# Fitting a Nanobody to a Mixed Greasy and Charged Site on a DUF4384 Protein

The target is a DUF4384 domain-containing protein from Cyanophyceae, and the binder is a nanobody. The site poses a mixed chemical problem. Strand residues I70, F71, L72, F78, Y80 and F95 offer greasy and aromatic surface, and so do loop residues P75, I99, P101, L102, F104, P105 and L107. Among them sit the positively charged R97, K98 and K103, along with backbone groups that can form hydrogen bonds. A binder has to cover the greasy parts without stranding polar groups there, and still answer the charge.

The structures are predicted, and the verdicts on binding are computed from them, not measured.

Target sequence: MKINILKKSIIAFGISTIFLATPSHAQSAILTVNASEARGLNSKAIEIKVWTGRATAVDFSGVNERITQIFLADPTHFTYATDTSLDSGQATTVFLRKIQPLKFPNLTTTNITNLFVKTKTTDGKAHLYTFNLLYSNSSPAYSGLSLSNQTPLPDGREPTLQVGTFRRATINDIERGLVSAIRKGYTPPSDPVVTKVREFIALARNTSDKSLVEIAQNIKVSLPLLTELGLLGIEDNFKKPIPKQPTRF

Starting nanobody: QVQLAESGGGLVQAGGSLRLSCAASGRTYRPNAMGWFRQAPGKERDFVAGIYVNTGKTYYADSVKGRFTITRDNYKNTLYLQMDSLKPEDTAVYYCKGLMIHIGTLDEEEVWGQGTLVTVSS

Computed backbone of the complex, before any changes:
């Protein structure tokens, strides 16, 4: 596993804090949304904003569900497409766009409407997702929503860092990873990198309008380091880590 | 690149019936909404009937409500206007109109057909 080299680099200290030029890694303002909440269980429907001239994505690949049916209650101001045909059984993403209505006399319409998305899980269960659609002329705040079972309140209030193909780490995960690395002897508590990571955590908790990638870039903290700490923190949450190598420091 | 073509117009006696068809062509567009409009000599083009494809909701001008029926056949990609109890004042060129959505970009385009003449004699 390639992780061993990265873990040794964290413990060995000396990895450059070079922010790899993931070139201003496109600020994919994709908000992570809890799937149970988006199914309307004990809460109001999740709001989706659509901006003129842009598409807004709703992505179900994070929950491994396939779209079977879409119902747009008021089609006068909005339209949609999927990433592939619904008949294929493989669609995972809806793209929404604002349109100008074809006007008929007595056309009733509203600035807010419903979007219903039916899906099927890998074991054949059906889910129904409900959303309120609005259009906005303001500056775009995001490009889409991603559904997840792992995020309890994902609507952008808790930023995350991608740490694997299907895994994202919260600020709490990164902090837990740092504590775990110190406790397990991977990183001395006096290491300057500890101070840098604590600065990152503090800034991330006090800044609501920037991604974790942007914050790391601004204060020059290594993204590979944060990724490793995030993974460590996720694994430490309710799972026993693989035994430490006593000779690695 | 999307075109609408009307057919089914002709001469009919008052009280008679006629069915208009509007065929949509073009593989890269789908209809969001479609409608029928008509223009009598010397008059402006007036709304007759409309449908929103996704919901199936229909709309009618007061002057045709109860006499005309708009329907759509999704398999044939064809819009119909069934006109019953025709009156001489229904005489006009009938036009199909669609709000067409490009399936790849979601760009919208309003498209008119060429028209079909309906003449209702006394």

Residues are numbered sequentially along each chain, not by an antibody scheme. The starting nanobody is the first reference, and each step is compared with the current one.

## 1. T55→E, Y59→E and L99→S

Three binder residues change together. In CDR2, T55 packs against target P75, and Y59 lies against F104, N106 and L107. In CDR3, L99 rests on L102. The swaps put acids at the first two positions and a small polar serine at the third.

The trio is strongly disfavored by the calculation, and the reference stays as it is. The model finds no reliable placement for the new side chains, so there are no new contacts to read. A likely reason is that charged and polar groups replace side chains that were covering mostly nonpolar surface, though the three effects can't be separated.

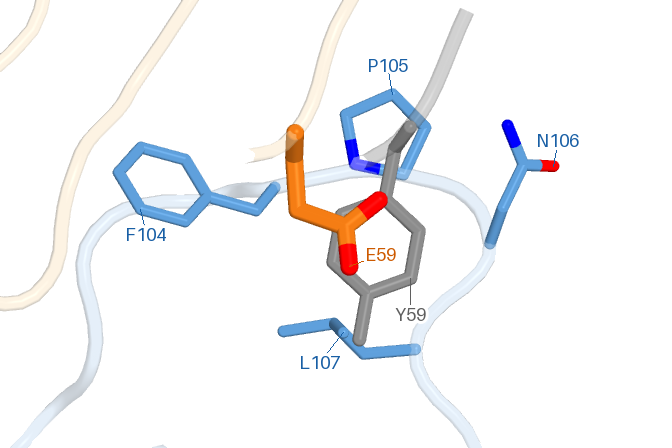
Close-up of Y59→E, with the old side chain in gray, the new one in orange and target residues F104, P105, N106 and L107 in blue. Each close-up shows one of several predicted models, with close polar atoms joined by dashes; the text goes by what most predictions agree on, which may be fewer bonds.

## 2. N54→K and I103→F

N54, in CDR2, makes only slight contact with target Y80. I103, in CDR3, just grazes A81. The first swap brings in a long, positively charged side chain, the second a bulky aromatic ring.

Together they rank far lower than the reference, which is kept. The predicted interface is too uncertain to show where K54 or F103 would settle. The added charge and the added bulk are both plausible culprits, and nothing here tells them apart.

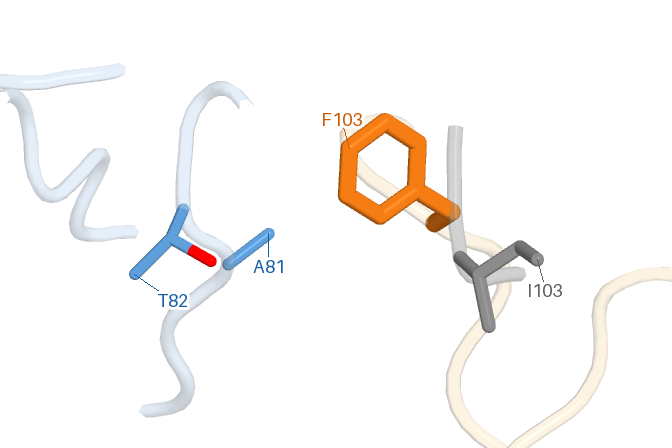
Close-up of I103→F, the variant laid onto the earlier design's pose, with target residues A81 and T82.

## 3. G98→N and I101→V

Both positions are in CDR3. G98 has no side chain and only brushes target L102, while I101 packs against T79 and I99. Asparagine adds a polar side chain at 98, and valine trims the one at 101.

The pair is predicted to destabilize the complex by a wide margin, so neither swap is carried forward. No trustworthy contacts emerge for either residue. Valine is slightly smaller than isoleucine and may fill its spot less well, but the new side chain at 98 could matter just as much.

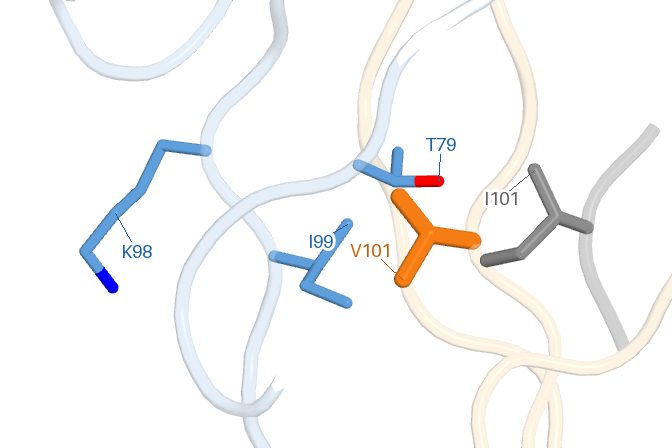
Close-up of I101→V, the variant laid onto the earlier design's pose, with target residues T79, K98 and I99.

## 4. A33→P and L99→P

A33 in CDR1 and L99 in CDR3 both pack on target L102. Each becomes proline, which is nonpolar but restricts the backbone.

This double swap is expected to hurt badly, and the reference is unchanged. The model gives no dependable picture of either proline at the interface. Since proline keeps the nonpolar character, the stiffened loops are the likelier problem, though the contacts can't confirm it.

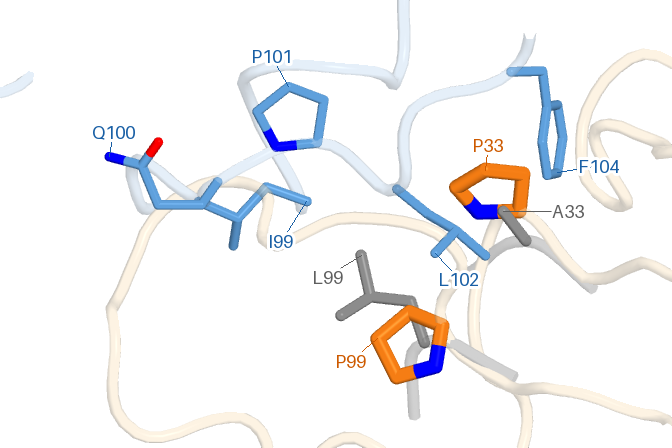
Close-up of L99→P and A33→P, the variant laid onto the earlier design's pose, with target residues I99, Q100, P101, L102 and F104.

## 5. Y59→W and L99→R

Y59 packs on target F104, N106 and L107, and L99 on L102. Tryptophan enlarges the aromatic group at 59, while arginine puts a positive charge at 99.

The calculation places this variant far below the reference, which stands. Neither new side chain gets a well-defined position. Arginine's charge suits a leucine neighbor poorly, which may explain much of the loss, but the larger ring at 59 isn't cleared.

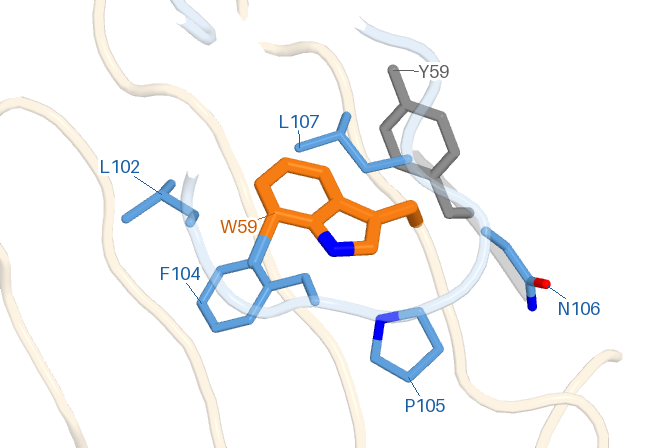
Close-up of Y59→W, with target residues L102, F104, P105, N106 and L107.

## 6. M34→T, K57→S and L106→F

M34, in CDR1, lightly touches target L102 and F104, and K57, in CDR2, does the same to T108. L106, in CDR3, is far more engaged: it packs against T79, Y80, A81, F95 and R97. Its replacement, phenylalanine, is also nonpolar but bulkier.

The combination ranks much lower, and all three swaps are dropped. Its interface can't be read with confidence. One possibility is that a closely surrounded leucine leaves little room for a larger ring, though the other two swaps also take part.

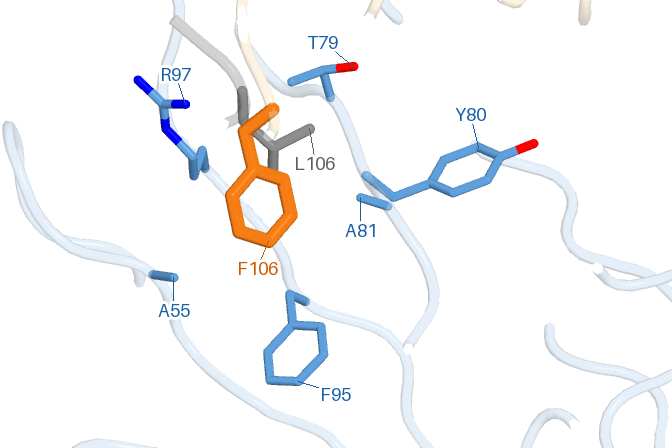
Close-up of L106→F, with target residues A55, T79, Y80, A81, F95 and R97.

## 7. N54→M

This swap stands alone. N54 has only its slight contact with target Y80, and methionine replaces its polar amide with a longer, nonpolar side chain.

N54→M is favored by the calculation, and the reference now carries M54. The new side chain packs on F71, L72, P75 and Y80. Its length and nonpolar character probably suit this greasy patch better than asparagine does.

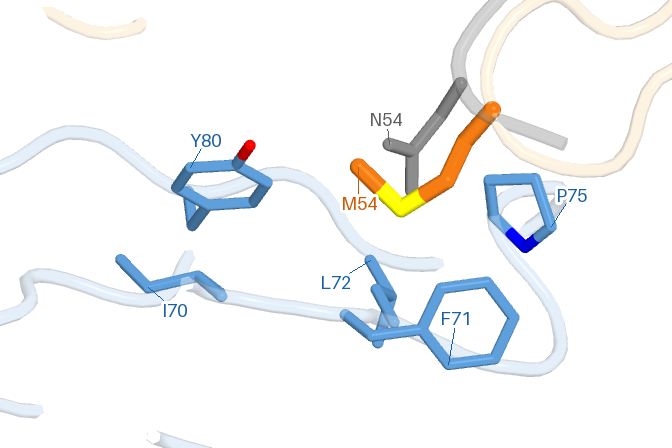
Close-up of N54→M, with target residues I70, F71, L72, P75 and Y80.

## 8. I101→E

Another single swap, made on the reference with M54. I101 packs against target T79 and I99, and glutamate exchanges that greasy side chain for a negative charge.

The result is a large predicted loss, and I101 stays. E101 has no confidently modelled contacts. Because nothing else changes, the loss belongs to this swap, and the likely reason is a charge placed where a nonpolar side chain had been packing.

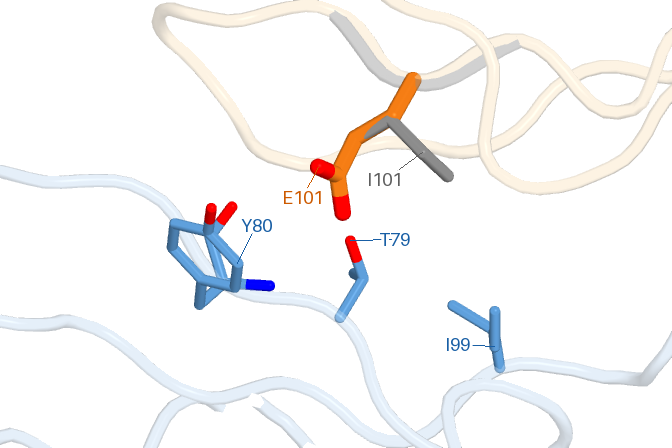
Close-up of I101→E, the variant laid onto the earlier design's pose, with target residues T79, Y80 and I99.

## 9. Y52→L, I101→V and L106→I

Y52, in CDR2, packs on target P75, T76, F104 and L107, and its side chain hydrogen-bonds to the backbone of L102. I101 packs on T79 and I99, and L106 on T79, Y80, A81, F95 and R97. All three replacements are nonpolar.

The set is expected to hurt severely, and the reference keeps its own residues. The prediction is too unsure to assign new contacts. Greasy character alone evidently doesn't rescue the variant; altered side-chain shape at several contacts may be to blame, with no single swap identified.

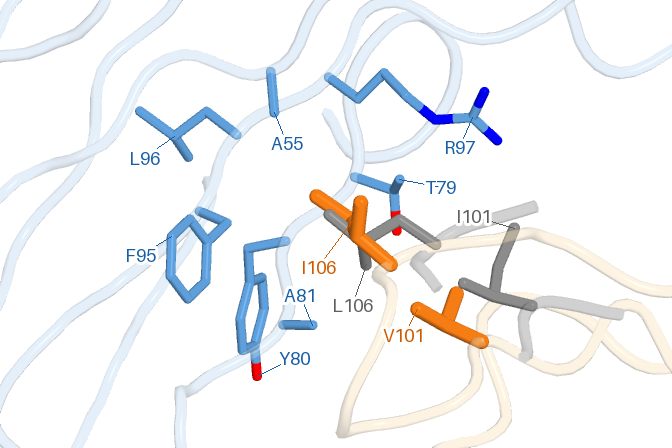
Close-up of L106→I and I101→V, with target residues A55, T79, Y80, A81, F95, L96 and R97.

## 10. N32→W and E108→Q

N32, in CDR1, hydrogen-bonds through its side chain to the backbone of target P75. E108, in CDR3, packs on I99 and hydrogen-bonds to the backbone of Q100. Tryptophan adds a large aromatic side chain, and glutamine removes a negative charge at nearly constant size.

The pair ranks higher, and both swaps join the reference. W32 packs on L72, P75, T79, Y80 and I99, with hydrogen bonds to the backbones of P75 and F78. Q108 keeps the bond to Q100 and also packs on that residue. Tryptophan's broad nonpolar surface is the likeliest source of the gain, but the two swaps share the credit.

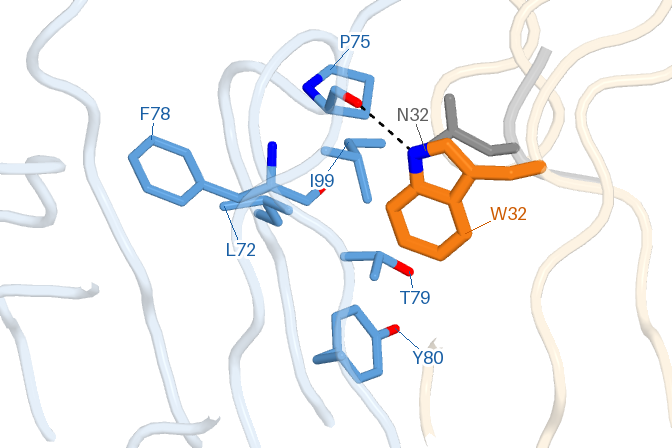
Close-up of N32→W, with target residues L72, P75, F78, T79, Y80 and I99.

## 11. M34→Y, I51→L and Y59→F

M34 makes slight contact with target L102 and F104, and I51, in CDR2, with F104. Y59 packs on F104, N106 and L107. Phenylalanine keeps the ring at 59 but drops the hydroxyl.

The variant is disfavored, though less drastically than many others, and the reference holds. This time the contacts can be read. Y34 and L51 touch what their predecessors did, F59 no longer reaches N106, and W32 loses its hydrogen bond to the backbone of F78. The lost hydroxyl may contribute, but these small changes don't single out a cause.

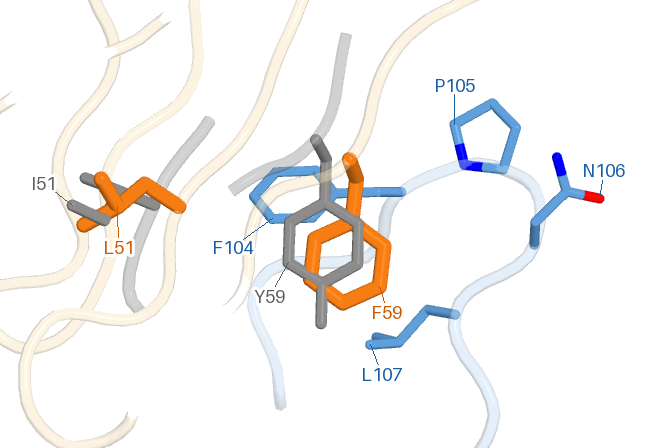
Close-up of Y59→F and I51→L, with target residues F104, P105, N106 and L107.

## 12. W32→V

Here W32 is tested by itself. It packs on target L72, P75, T79, Y80 and I99 and hydrogen-bonds to the backbones of P75 and F78. Valine is nonpolar too, but much smaller.

W32→V is predicted to destabilize the complex strongly, so tryptophan remains. No firm placement is found for V32. Valine can neither cover the same area nor form side-chain hydrogen bonds, which probably accounts for the drop.

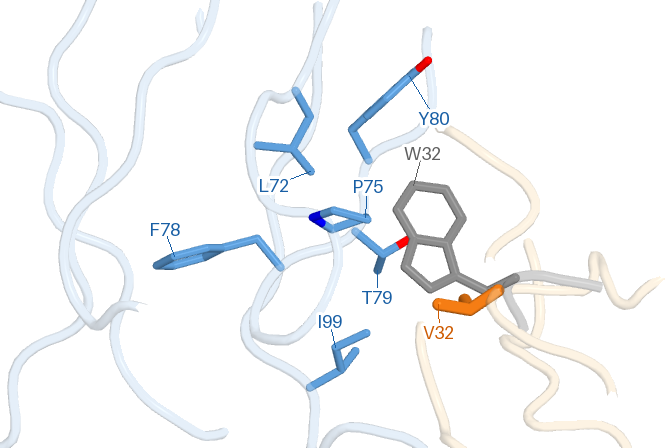
Close-up of W32→V, the variant laid onto the earlier design's pose, with target residues L72, P75, F78, T79, Y80 and I99.

## 13. Y59→F, L99→Y and I103→L

Y59 packs on target F104, N106 and L107, L99 on L102, and I103 barely meets A81. The swaps remove a hydroxyl at 59, add a larger aromatic at 99 and change the side-chain shape at 103.

The trio falls far below the reference, which is retained. None of the new side chains is confidently placed. Y59→F also appears in step 11, where the loss is smaller, so L99→Y or I103→L may add to the damage here, though that is only a hint.

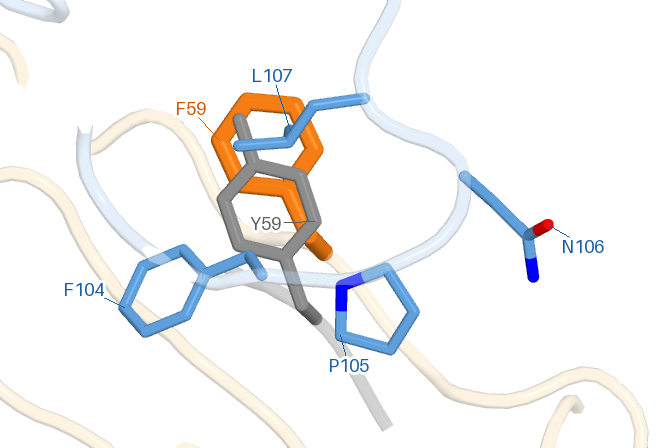
Close-up of Y59→F, with target residues F104, P105, N106 and L107.

## 14. Y52→Q, M54→Y and T105→N

Y52 packs on target P75, T76, L102, F104 and L107 and hydrogen-bonds to the backbone of L102. M54 packs on L72 and Y80. T105, in CDR3, uses its own backbone to hydrogen-bond to R97. The swaps bring in a polar amide at 52, an aromatic with a hydroxyl at 54 and another amide at 105.

Together they are predicted to stabilize the complex, and all three enter the reference. Q52 keeps only its packing on P75. Y54 packs on L72, P75 and Y80, and hydrogen-bonds to Y80 and to the backbone of L72. N105 keeps the backbone bond to R97. Elsewhere, W32 gains F78, A33 gains F104 and Y59 gains P105, while L106 loses T79. Y54, which can both pack and hydrogen-bond, may outweigh what is lost at 52, but no variant isolates it.

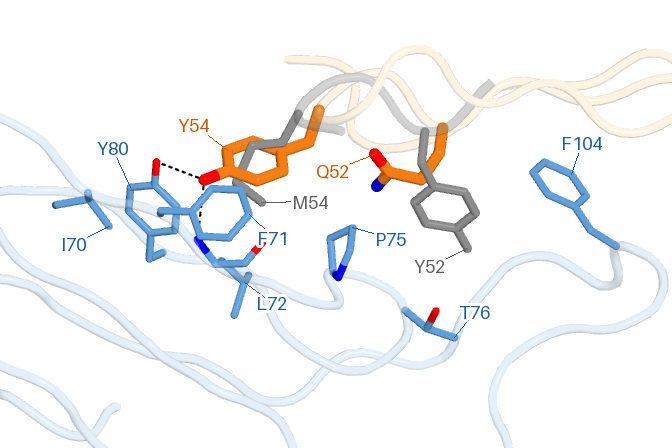
Close-up of M54→Y and Y52→Q, with target residues I70, F71, L72, P75, T76, Y80 and F104.

## The best design and what this target wants

The best design is this last reference. It carries N32→W, Y52→Q, N54→Y, T105→N and E108→Q, and ranks far above the starting nanobody.

Best design: QVQLAESGGGLVQAGGSLRLSCAASGRTYRPWAMGWFRQAPGKERDFVAGIQVYTGKTYYADSVKGRFTITRDNYKNTLYLQMDSLKPEDTAVYYCKGLMIHIGNLDQEEVWGQGTLVTVSS

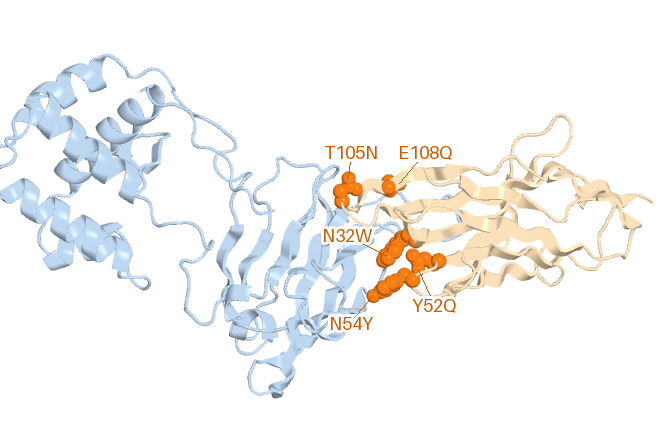
The whole final complex, with the target in pale blue, the binder in pale orange and the side chains that differ from the start as orange spheres.

The predictions favor a large aromatic at binder position 32, over target L72, P75, F78, T79, Y80 and I99. Shrinking W32 to valine is costly by itself. Position 54 favors a side chain that reaches the neighboring greasy patch: methionine helps alone, and tyrosine belongs to a later improvement. Lysine there appears only in a losing pair.

Position 101 favors isoleucine. Glutamate fails there on its own, while valine fails only in company. Leucine at 99 and 106 and tyrosine at 59 are best kept, since every variant carrying a replacement ranks lower, though always alongside other swaps. Position 52 is more tolerant, as glutamine sits in the best design despite losing contacts.

For the polar part of the site, D107 forms a salt bridge with target R97, and R30 hydrogen-bonds to T79 and the backbone of Y80. Neither is ever varied, so keeping them is prudent, not proven. At 108, both glutamate and glutamine can bond to the backbone of Q100.

What to avoid, above all, is charge in place of a greasy contact, shown most clearly at 101. Prolines at 33 and 99 also look risky, though they were tried only together.